User: The target is a response regulatory domain-containing protein from Bdellovibrio: MDTSLALENQITSAVLSNMMLDTEPYRFLIVEDDMGQWPLWENIIRSAFPNAHIDWETSEAGAEALLRHSFHTEKPYDLVISDVFLDGEDTGIDLWSRYGEVSDHFVFVSSMSLSNFDALVHSARNTTDNLPFYLQKPLQVQKCKEIIQALL

The starting design is an 89-residue minibinder: QSLEAIRATRKVIRYLTKIERLITAFVSVSESSDDDDDDDDDDDDDDDYEEFGDSSDSNEEVALLILENILRYFKWIIEEIKKLIEELQ

Predicted starting complex, target first:
């Protein structure tokens, strides 16, 4: 009985399973003008998806450039998380209305009530069918983690 | 036209797919709350004042957020169906 061969077969099978089942890491874009919040988002995302690819922006214009790049390179973001109000003239709603179809999921974070947020989204929705999920501040790590895992 | 009907149908399917994922998440979060109910003896939460009981309140808040978003998606589906019905006239 060749235990060395059996062990090598087990290791080979495990490696092949990882290669065959292993998909590219989830790709996140975080659009948040308060950079003090970036470590919070990294903690949330990494606790659920340790290998995640995370890109960061503070403005609609910066996020727009990354979304255009993701479209041209055919590496779309799996989840965009955005504040409603950002640095610069344009909002996260403007980003979503223009580029909502470039990513599978949009999540908005804001202090507004859900009804006020929904009214704002409804007024802009004719440009995209990718309805966003809403998270009302204050944020809690476990809540955000569970939501992100549920959306993906 | 038939293109408009196809587009409306794809929107409804996309929204229903998102709802399915949210329902799964809602059930998962609600089952965690049920486990908390199983533990009246889990007055340990009272003993764990330092943790401020956020985990129980947190689960209920997540479930409500998920449910509210599910209801938003149903409202959008209804609007698409109304548009489709109007186009059939």
């Amino acid at each position: 009985m060749d235990t060395s061969l059996a062990l090598e077969n087990q290791i080979t099978s495990a490696v092949l399973s990882n290669m065959m089942l292993d998909t590219e890491p989830y790709r996140f874009l975080i659009v948040e003008d308060d950079m003090g919040q970036w470590p919070l988002w990294e903690n949330i995302i990494r606790s659920a998806f340790p290998n995640a690819h995370i890109d960061w922006e503070t403005s609609e214009a910066g996020a727009e450039a990354l979304l255009r790049h993701s479209f041209h390179t055919e590496k779309p973001y799996d989840l965009v998380i955005s504040d409603v109000f950002l640095d610069g003239e344009d909002t996260g709603i403007d980003l979503w209305s223009r580029y909502g179809e470039v990513s599978d999921h949009f999540v908005f974070v804001s202090s507004m009530s859900l009804s006020n947020f929904d009214a704002l989204v409804h007024s802009a929705r004719n440009t995209t069918d990718n309805l966003p999920f809403y998270l009302q501040k204050p944020l809690q790590v476990q809540k955000c983690k569970e939501i992100i895992q549920a959306l993906l | 036209q038939s293109l408009e009907a196809i587009r409306a149908t794809r929107k409804v399917i996309r929204y229903l797919t998102k709802i399915e994922r949210l329902i799964t998440a809602f059930v998962s979060v609600s089952e965690s709350s049920d486990d908390d109910d199983d533990d009246d003896d889990d007055d340990d939460d009272d003993d764990d004042y330092e943790e401020f009981g956020d985990s129980s309140d947190s689960n209920e808040e997540v479930a409500l957020l998920i449910l509210e978003n599910i209801l938003r998606y149903f409202k959008w589906i209804i609007e698409e169906i109304k548009k489709l019905i109007e186009e059939l006239q």

Where do they meet?

Expert: Two binder helices lie against the target. The first meets the target's loop at Asp129 to Leu131 and reaches Glu101 and Asp104. The second runs from the target's Lys143 and Ile147, across Phe133, to a helix bearing Leu114, Asp118 and Arg125. All structures and outcomes here are model predictions, not experimental findings.

Edited residues always belong to the binder, and their contact partners to the target. Each design is compared with its parent, the best so far.

User: What happens with leucine 22 to methionine and glutamate 79 to aspartate?

Expert: The pair is predicted to be neutral, so the start remains the parent. Met22 keeps leucine's contact with Phe133 and adds Leu151, while the shorter Asp79 trades a salt bridge with Arg125 for a hydrogen bond to His122.

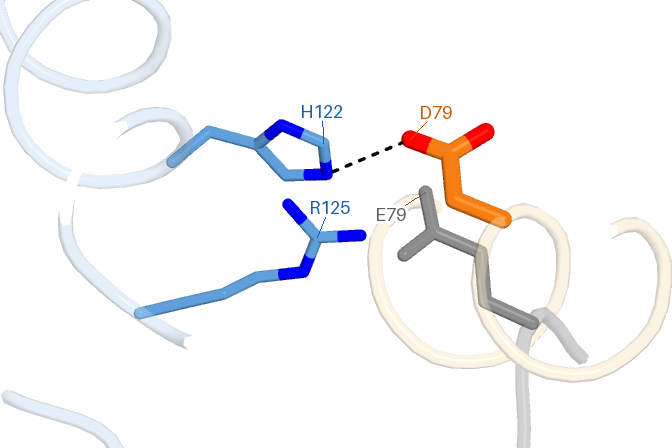
Glutamate 79 to aspartate near His122 and Arg125, with the old side chain gray, the new one orange and target residues blue. In every panel, a dashed line is a polar contact in that particular model; some don't hold up in repeat predictions, and the text doesn't count them.

User: And arginine 72 to methionine?

Expert: This edit is predicted to stabilize the complex greatly, and the design becomes the parent. Arginine forms a salt bridge with Asp118 and a hydrogen bond to the Pro132 backbone. Methionine gives up both, still lies against Leu114 and Asp118, and adds Phe117. This greasy patch probably suits a flexible nonpolar chain better than a charge.

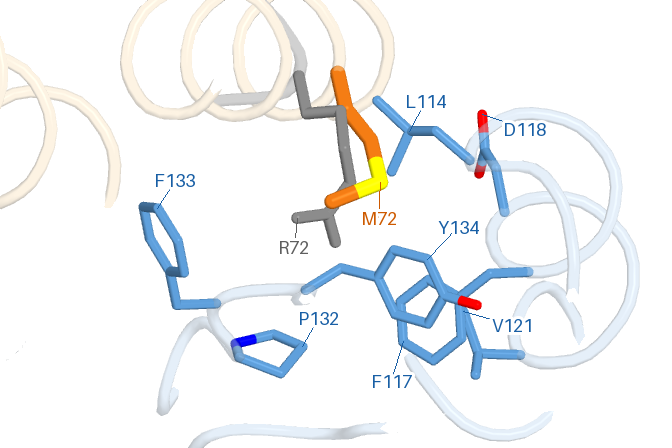
Arginine 72 to methionine among Leu114, Phe117, Asp118 and Pro132.

User: What about lysine 11 to arginine with leucine 65 to lysine?

Expert: They are predicted to be deleterious and are dropped. Lys11 rests on Asp129, whereas arginine only grazes it and Asn126. Residue 65 shifts from Lys143 to Ile147, and a positive charge so near Lys143 may be unwelcome. Either edit could be responsible.

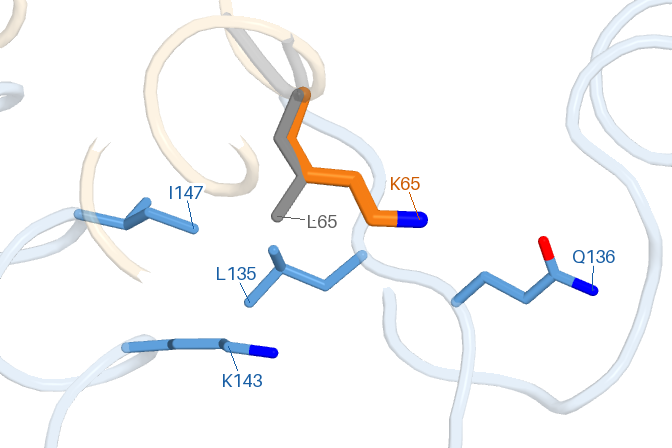
Leucine 65 to lysine near Lys143 and Ile147.

User: Leucine 65 to glutamate and asparagine 69 to leucine?

Expert: Together they are predicted to destabilize the complex severely, and the parent stays. No reliable binding arrangement emerges. In the parent, Leu65 touches Lys143, while Asn69 sits on Phe133 and hydrogen-bonds to the Tyr134 backbone. Leucine's side chain cannot make that bond, a plausible cost, though the glutamate may contribute.

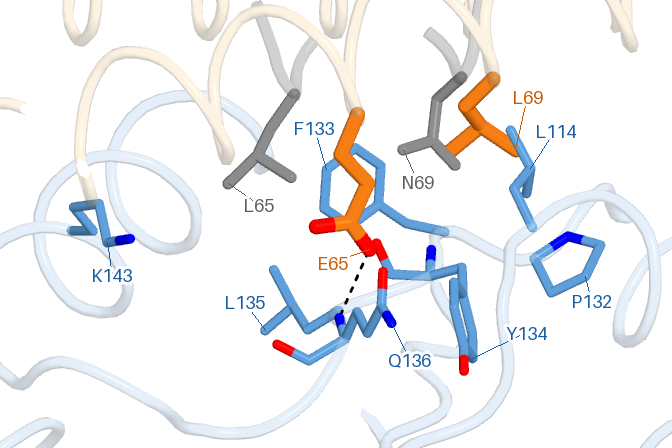
Asparagine 69 to leucine and leucine 65 to glutamate near Phe133, Tyr134 and Lys143.

User: How do lysine 18 to arginine and isoleucine 66 to leucine fare?

Expert: They are predicted to be beneficial, making this the new parent. Residue 18 stays against Leu131, but its hydrogen bond moves from Asn130 to the Asp104 backbone, perhaps thanks to arginine's reach. Leu66 covers Phe133 and Ile147 as isoleucine does. Neither edit can be credited alone.

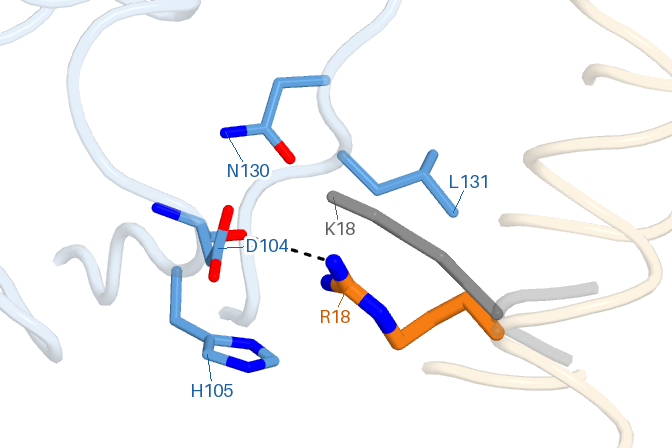
Lysine 18 to arginine near Asp104, Asn130 and Leu131.

User: Aspartate 54 to glutamate with tryptophan 76 to leucine?

Expert: This design is predicted to be strongly deleterious and is set aside. Its placement on the target is uncertain. Asp54 has no lasting contact, but Trp76 hydrogen-bonds to Asp118 and spreads over Val121, Arg125, Leu131 and Pro132. Leucine is smaller and lacks the ring NH, so that edit is the likelier cause.

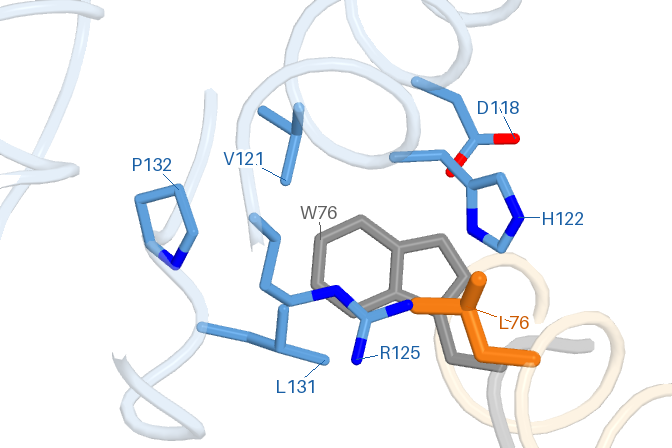
Tryptophan 76 to leucine among Asp118, Val121, Arg125, Leu131 and Pro132.

User: What of serine 55 to tyrosine and valine 62 to alanine?

Expert: The predicted effect is neutral, and neither is kept. Residue 55 makes no persistent contact in either form. Ala62 loses Lys143 but still touches Glu146 and Ile147, so a small side chain seems sufficient.

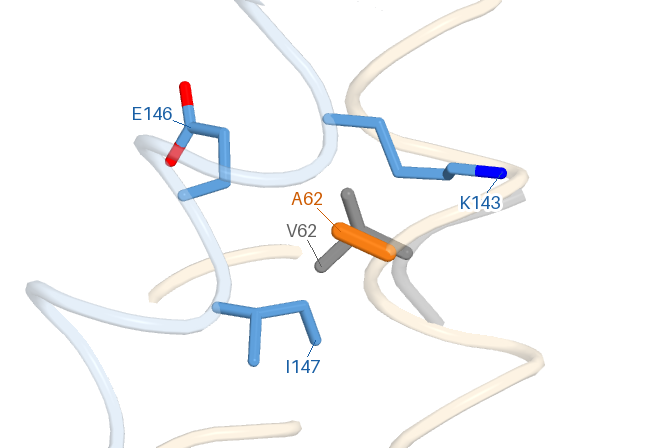
Valine 62 to alanine beside Lys143, Glu146 and Ile147.

User: Arginine 14 to glutamine, arginine 18 to isoleucine and tryptophan 76 to leucine?

Expert: These are predicted to destabilize the complex sharply and are discarded. No trustworthy pose results. The edits remove Arg14's salt bridge with Glu101, Arg18's bond to the Asp104 backbone and Trp76's broad ring. Both designs with Leu76 fare badly, which casts suspicion on it without clearing the others.

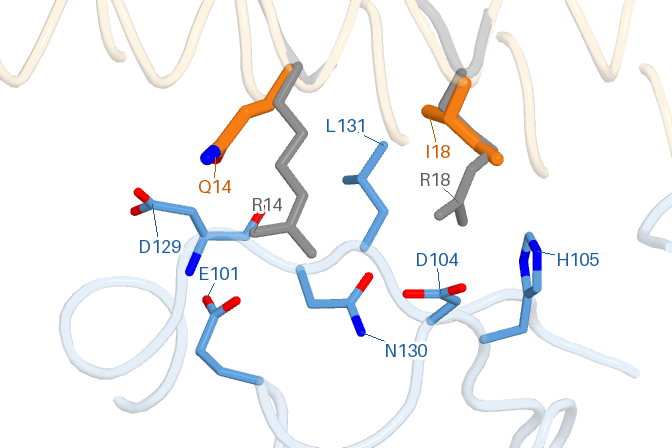
Arginine 14 to glutamine and arginine 18 to isoleucine, laid onto the parent's pose near Glu101, Asp104 and Leu131.

User: And arginine 14 to alanine with leucine 65 to threonine?

Expert: The combination is predicted to be neutral, leaving the parent in place. Alanine gives up Glu101, Asp129 and Asn130. Thr65 keeps Lys143 and Ile147, adds Phe133 and hydrogen-bonds to Lys143. A loss and a gain may cancel, or both may matter little.

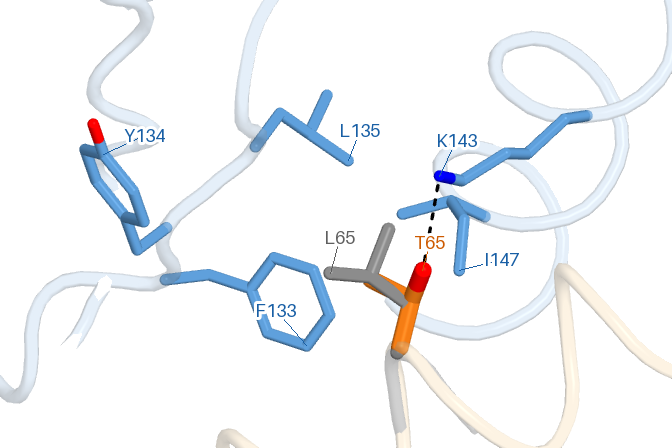
Leucine 65 to threonine near Phe133, Lys143 and Ile147.

User: Glutamate 51 to alanine?

Expert: It is predicted to be neutral and is not retained. This residue lies in a binder loop, and neither side chain engages the target consistently.

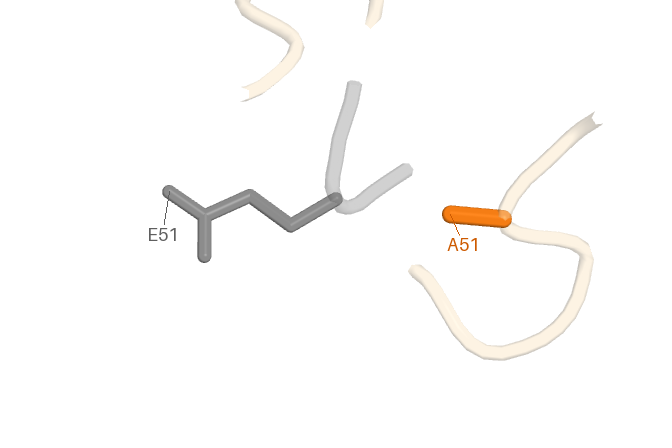
Glutamate 51 to alanine, with the old binder laid onto the new pose and no target residue close enough to draw.

User: Tyrosine 15 to proline and glutamate 61 to lysine?

Expert: The pair is predicted to destabilize the complex, so the parent stands. Pro15 still touches Leu131, but proline lacks a backbone NH and may distort the first helix. Glu61 brushes Gln140 and Lys143, while lysine brushes only Gln140, possibly repelled by Lys143. The two effects cannot be separated.

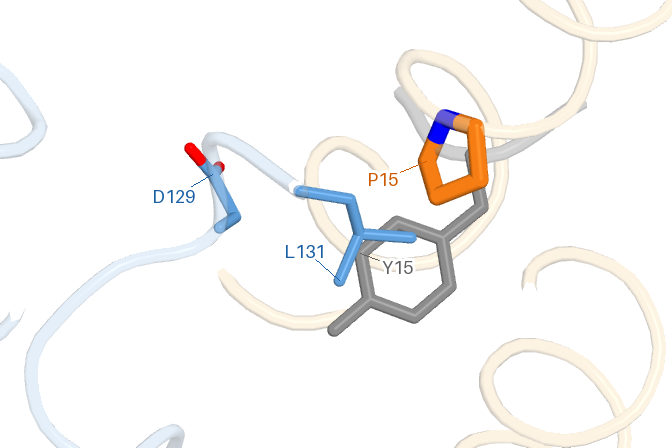
Tyrosine 15 to proline beside Asp129 and Leu131.

User: What about arginine 18 to methionine with serine 55 to tyrosine?

Expert: This design is predicted to be deleterious and is dropped. Met18 keeps Leu131 and adds Leu151 but loses the bond to the Asp104 backbone, and the binder's Arg14 loses its Glu101 salt bridge. Tyr55 again has no stable contact and appears earlier in a neutral design, so methionine is the likelier cause.

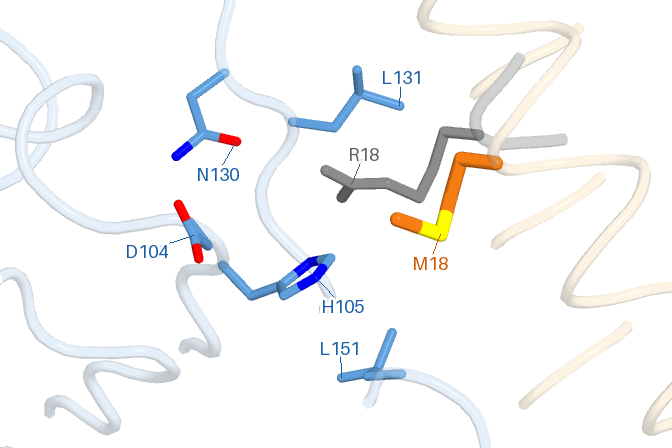
Arginine 18 to methionine near Asp104, Leu131 and Leu151.

User: Arginine 10 to lysine?

Expert: The prediction is neutral, and arginine stays. Lysine fails to hold arginine's salt bridge with Asp129, which suggests that this bridge contributes little.

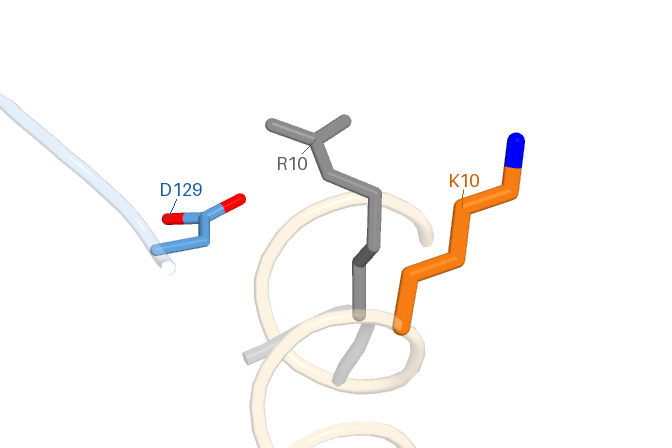
Arginine 10 to lysine beside Asp129.

User: Leucine 22 to valine, leucine 65 to arginine and asparagine 69 to tryptophan?

Expert: The set is predicted to be highly deleterious and is not carried forward. No dependable pose is found. In the parent, Leu22 and Asn69 both touch Phe133, and Leu65 lies on Lys143 and Ile147. Valine may fall short, arginine may repel Lys143, and tryptophan may crowd the spot where asparagine bonds to the Tyr134 backbone.

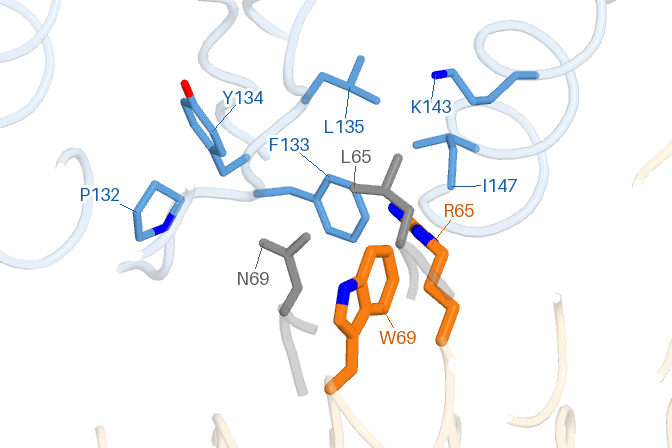
Leucine 65 to arginine and asparagine 69 to tryptophan, laid onto the parent's pose near Phe133, Tyr134 and Lys143.

User: Arginine 21 to histidine, serine 58 to threonine and leucine 65 to threonine?

Expert: Together they are predicted to stabilize the complex, and this design becomes the parent. His21 keeps arginine's hydrogen bonds to the Ala150 and Leu151 backbone, losing the one to Leu152. Thr58 settles against Gln142 and Lys143, which serine only skims. Thr65 again adds Phe133 and a bond to Lys143. Threonine's methyl and hydroxyl plausibly suit this mixed surface, but no edit is isolated.

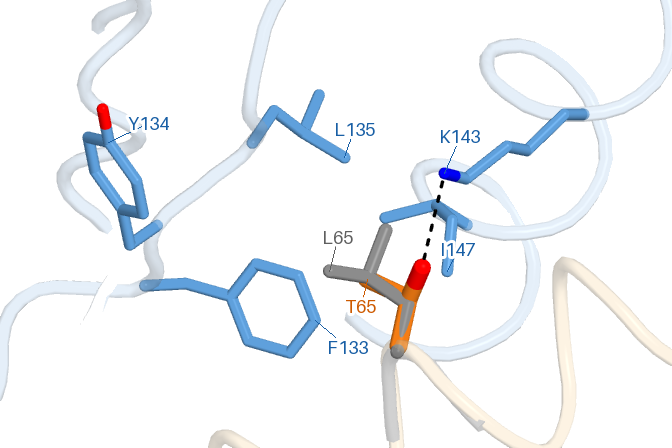
Leucine 65 to threonine among Phe133, Lys143 and Ile147.

User: What does valine 62 to alanine do on its own?

Expert: It is predicted to be neutral, so valine remains. Alanine keeps Glu146 and exchanges Lys143 for Ile147, again suggesting that valine's extra bulk is dispensable.

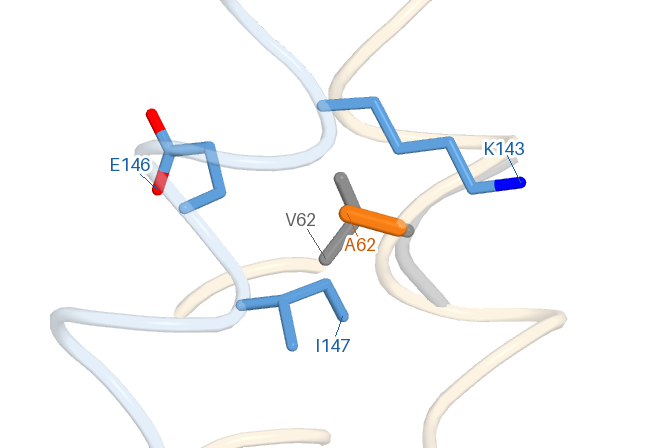
Valine 62 to alanine near Lys143, Glu146 and Ile147.

User: Arginine 14 to isoleucine with arginine 18 to histidine?

Expert: They are predicted to destabilize the complex and are not kept. Ile14 retains Asp129 but loses Glu101 and Asn130. His18 stays on Leu131 without bonding to the Asp104 backbone. Since Ala14 appears in a neutral design and every replacement of Arg18 appears in a poorer one, position 18 may matter more.

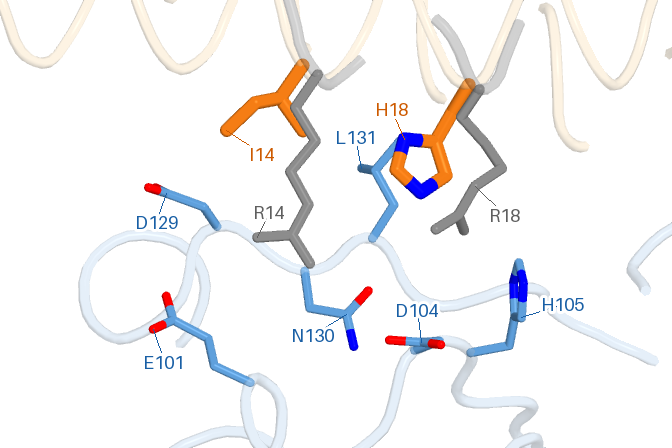
Arginine 18 to histidine and arginine 14 to isoleucine near Glu101, Asp104, Asn130 and Leu131.

User: Which design comes out best, and what does this target want?

Expert: The best carries Arg18, His21, Thr58, Thr65, Leu66 and Met72, and is predicted to stabilize the complex greatly relative to the start: QSLEAIRATRKVIRYLTRIEHLITAFVSVSESSDDDDDDDDDDDDDDDYEEFGDSSDTNEEVALTLLENILMYFKWIIEEIKKLIEELQ

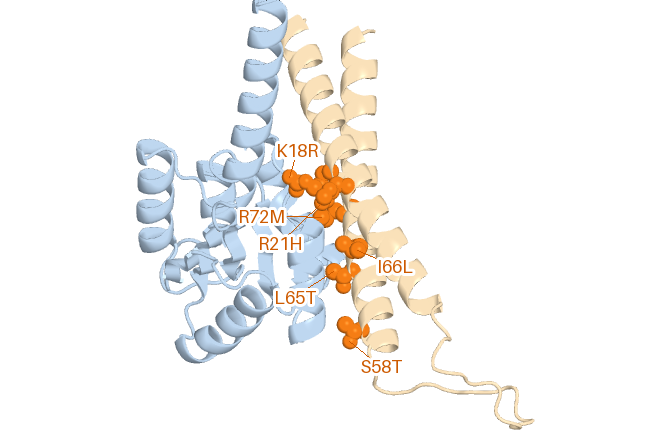
The whole final complex, with the target pale blue, the binder pale orange and side chains that differ from the start as orange spheres.

The predictions most clearly favor nonpolar methionine over arginine at binder position 72, against the target's Leu114 and Phe117. On evidence from combined edits, they also favor tryptophan at 76 to span Val121 to Pro132, asparagine at 69 to bond to the Tyr134 backbone, and arginine at 18 to reach the Asp104 backbone.

Hydrophobic side chains at binder positions 22 and 66 cover the target's Phe133. Threonines at 58 and 65 fit beside its Lys143, and histidine at 21 bonds to the backbone near its C-terminus. Binder positions 10, 51, 55 and 62 tolerate the edits tried.

With the same caution about combined edits, the predictions argue against a charge at binder position 65, leucine at 76, replacing Asn69 or Arg18, and proline at 15 paired with lysine at 61.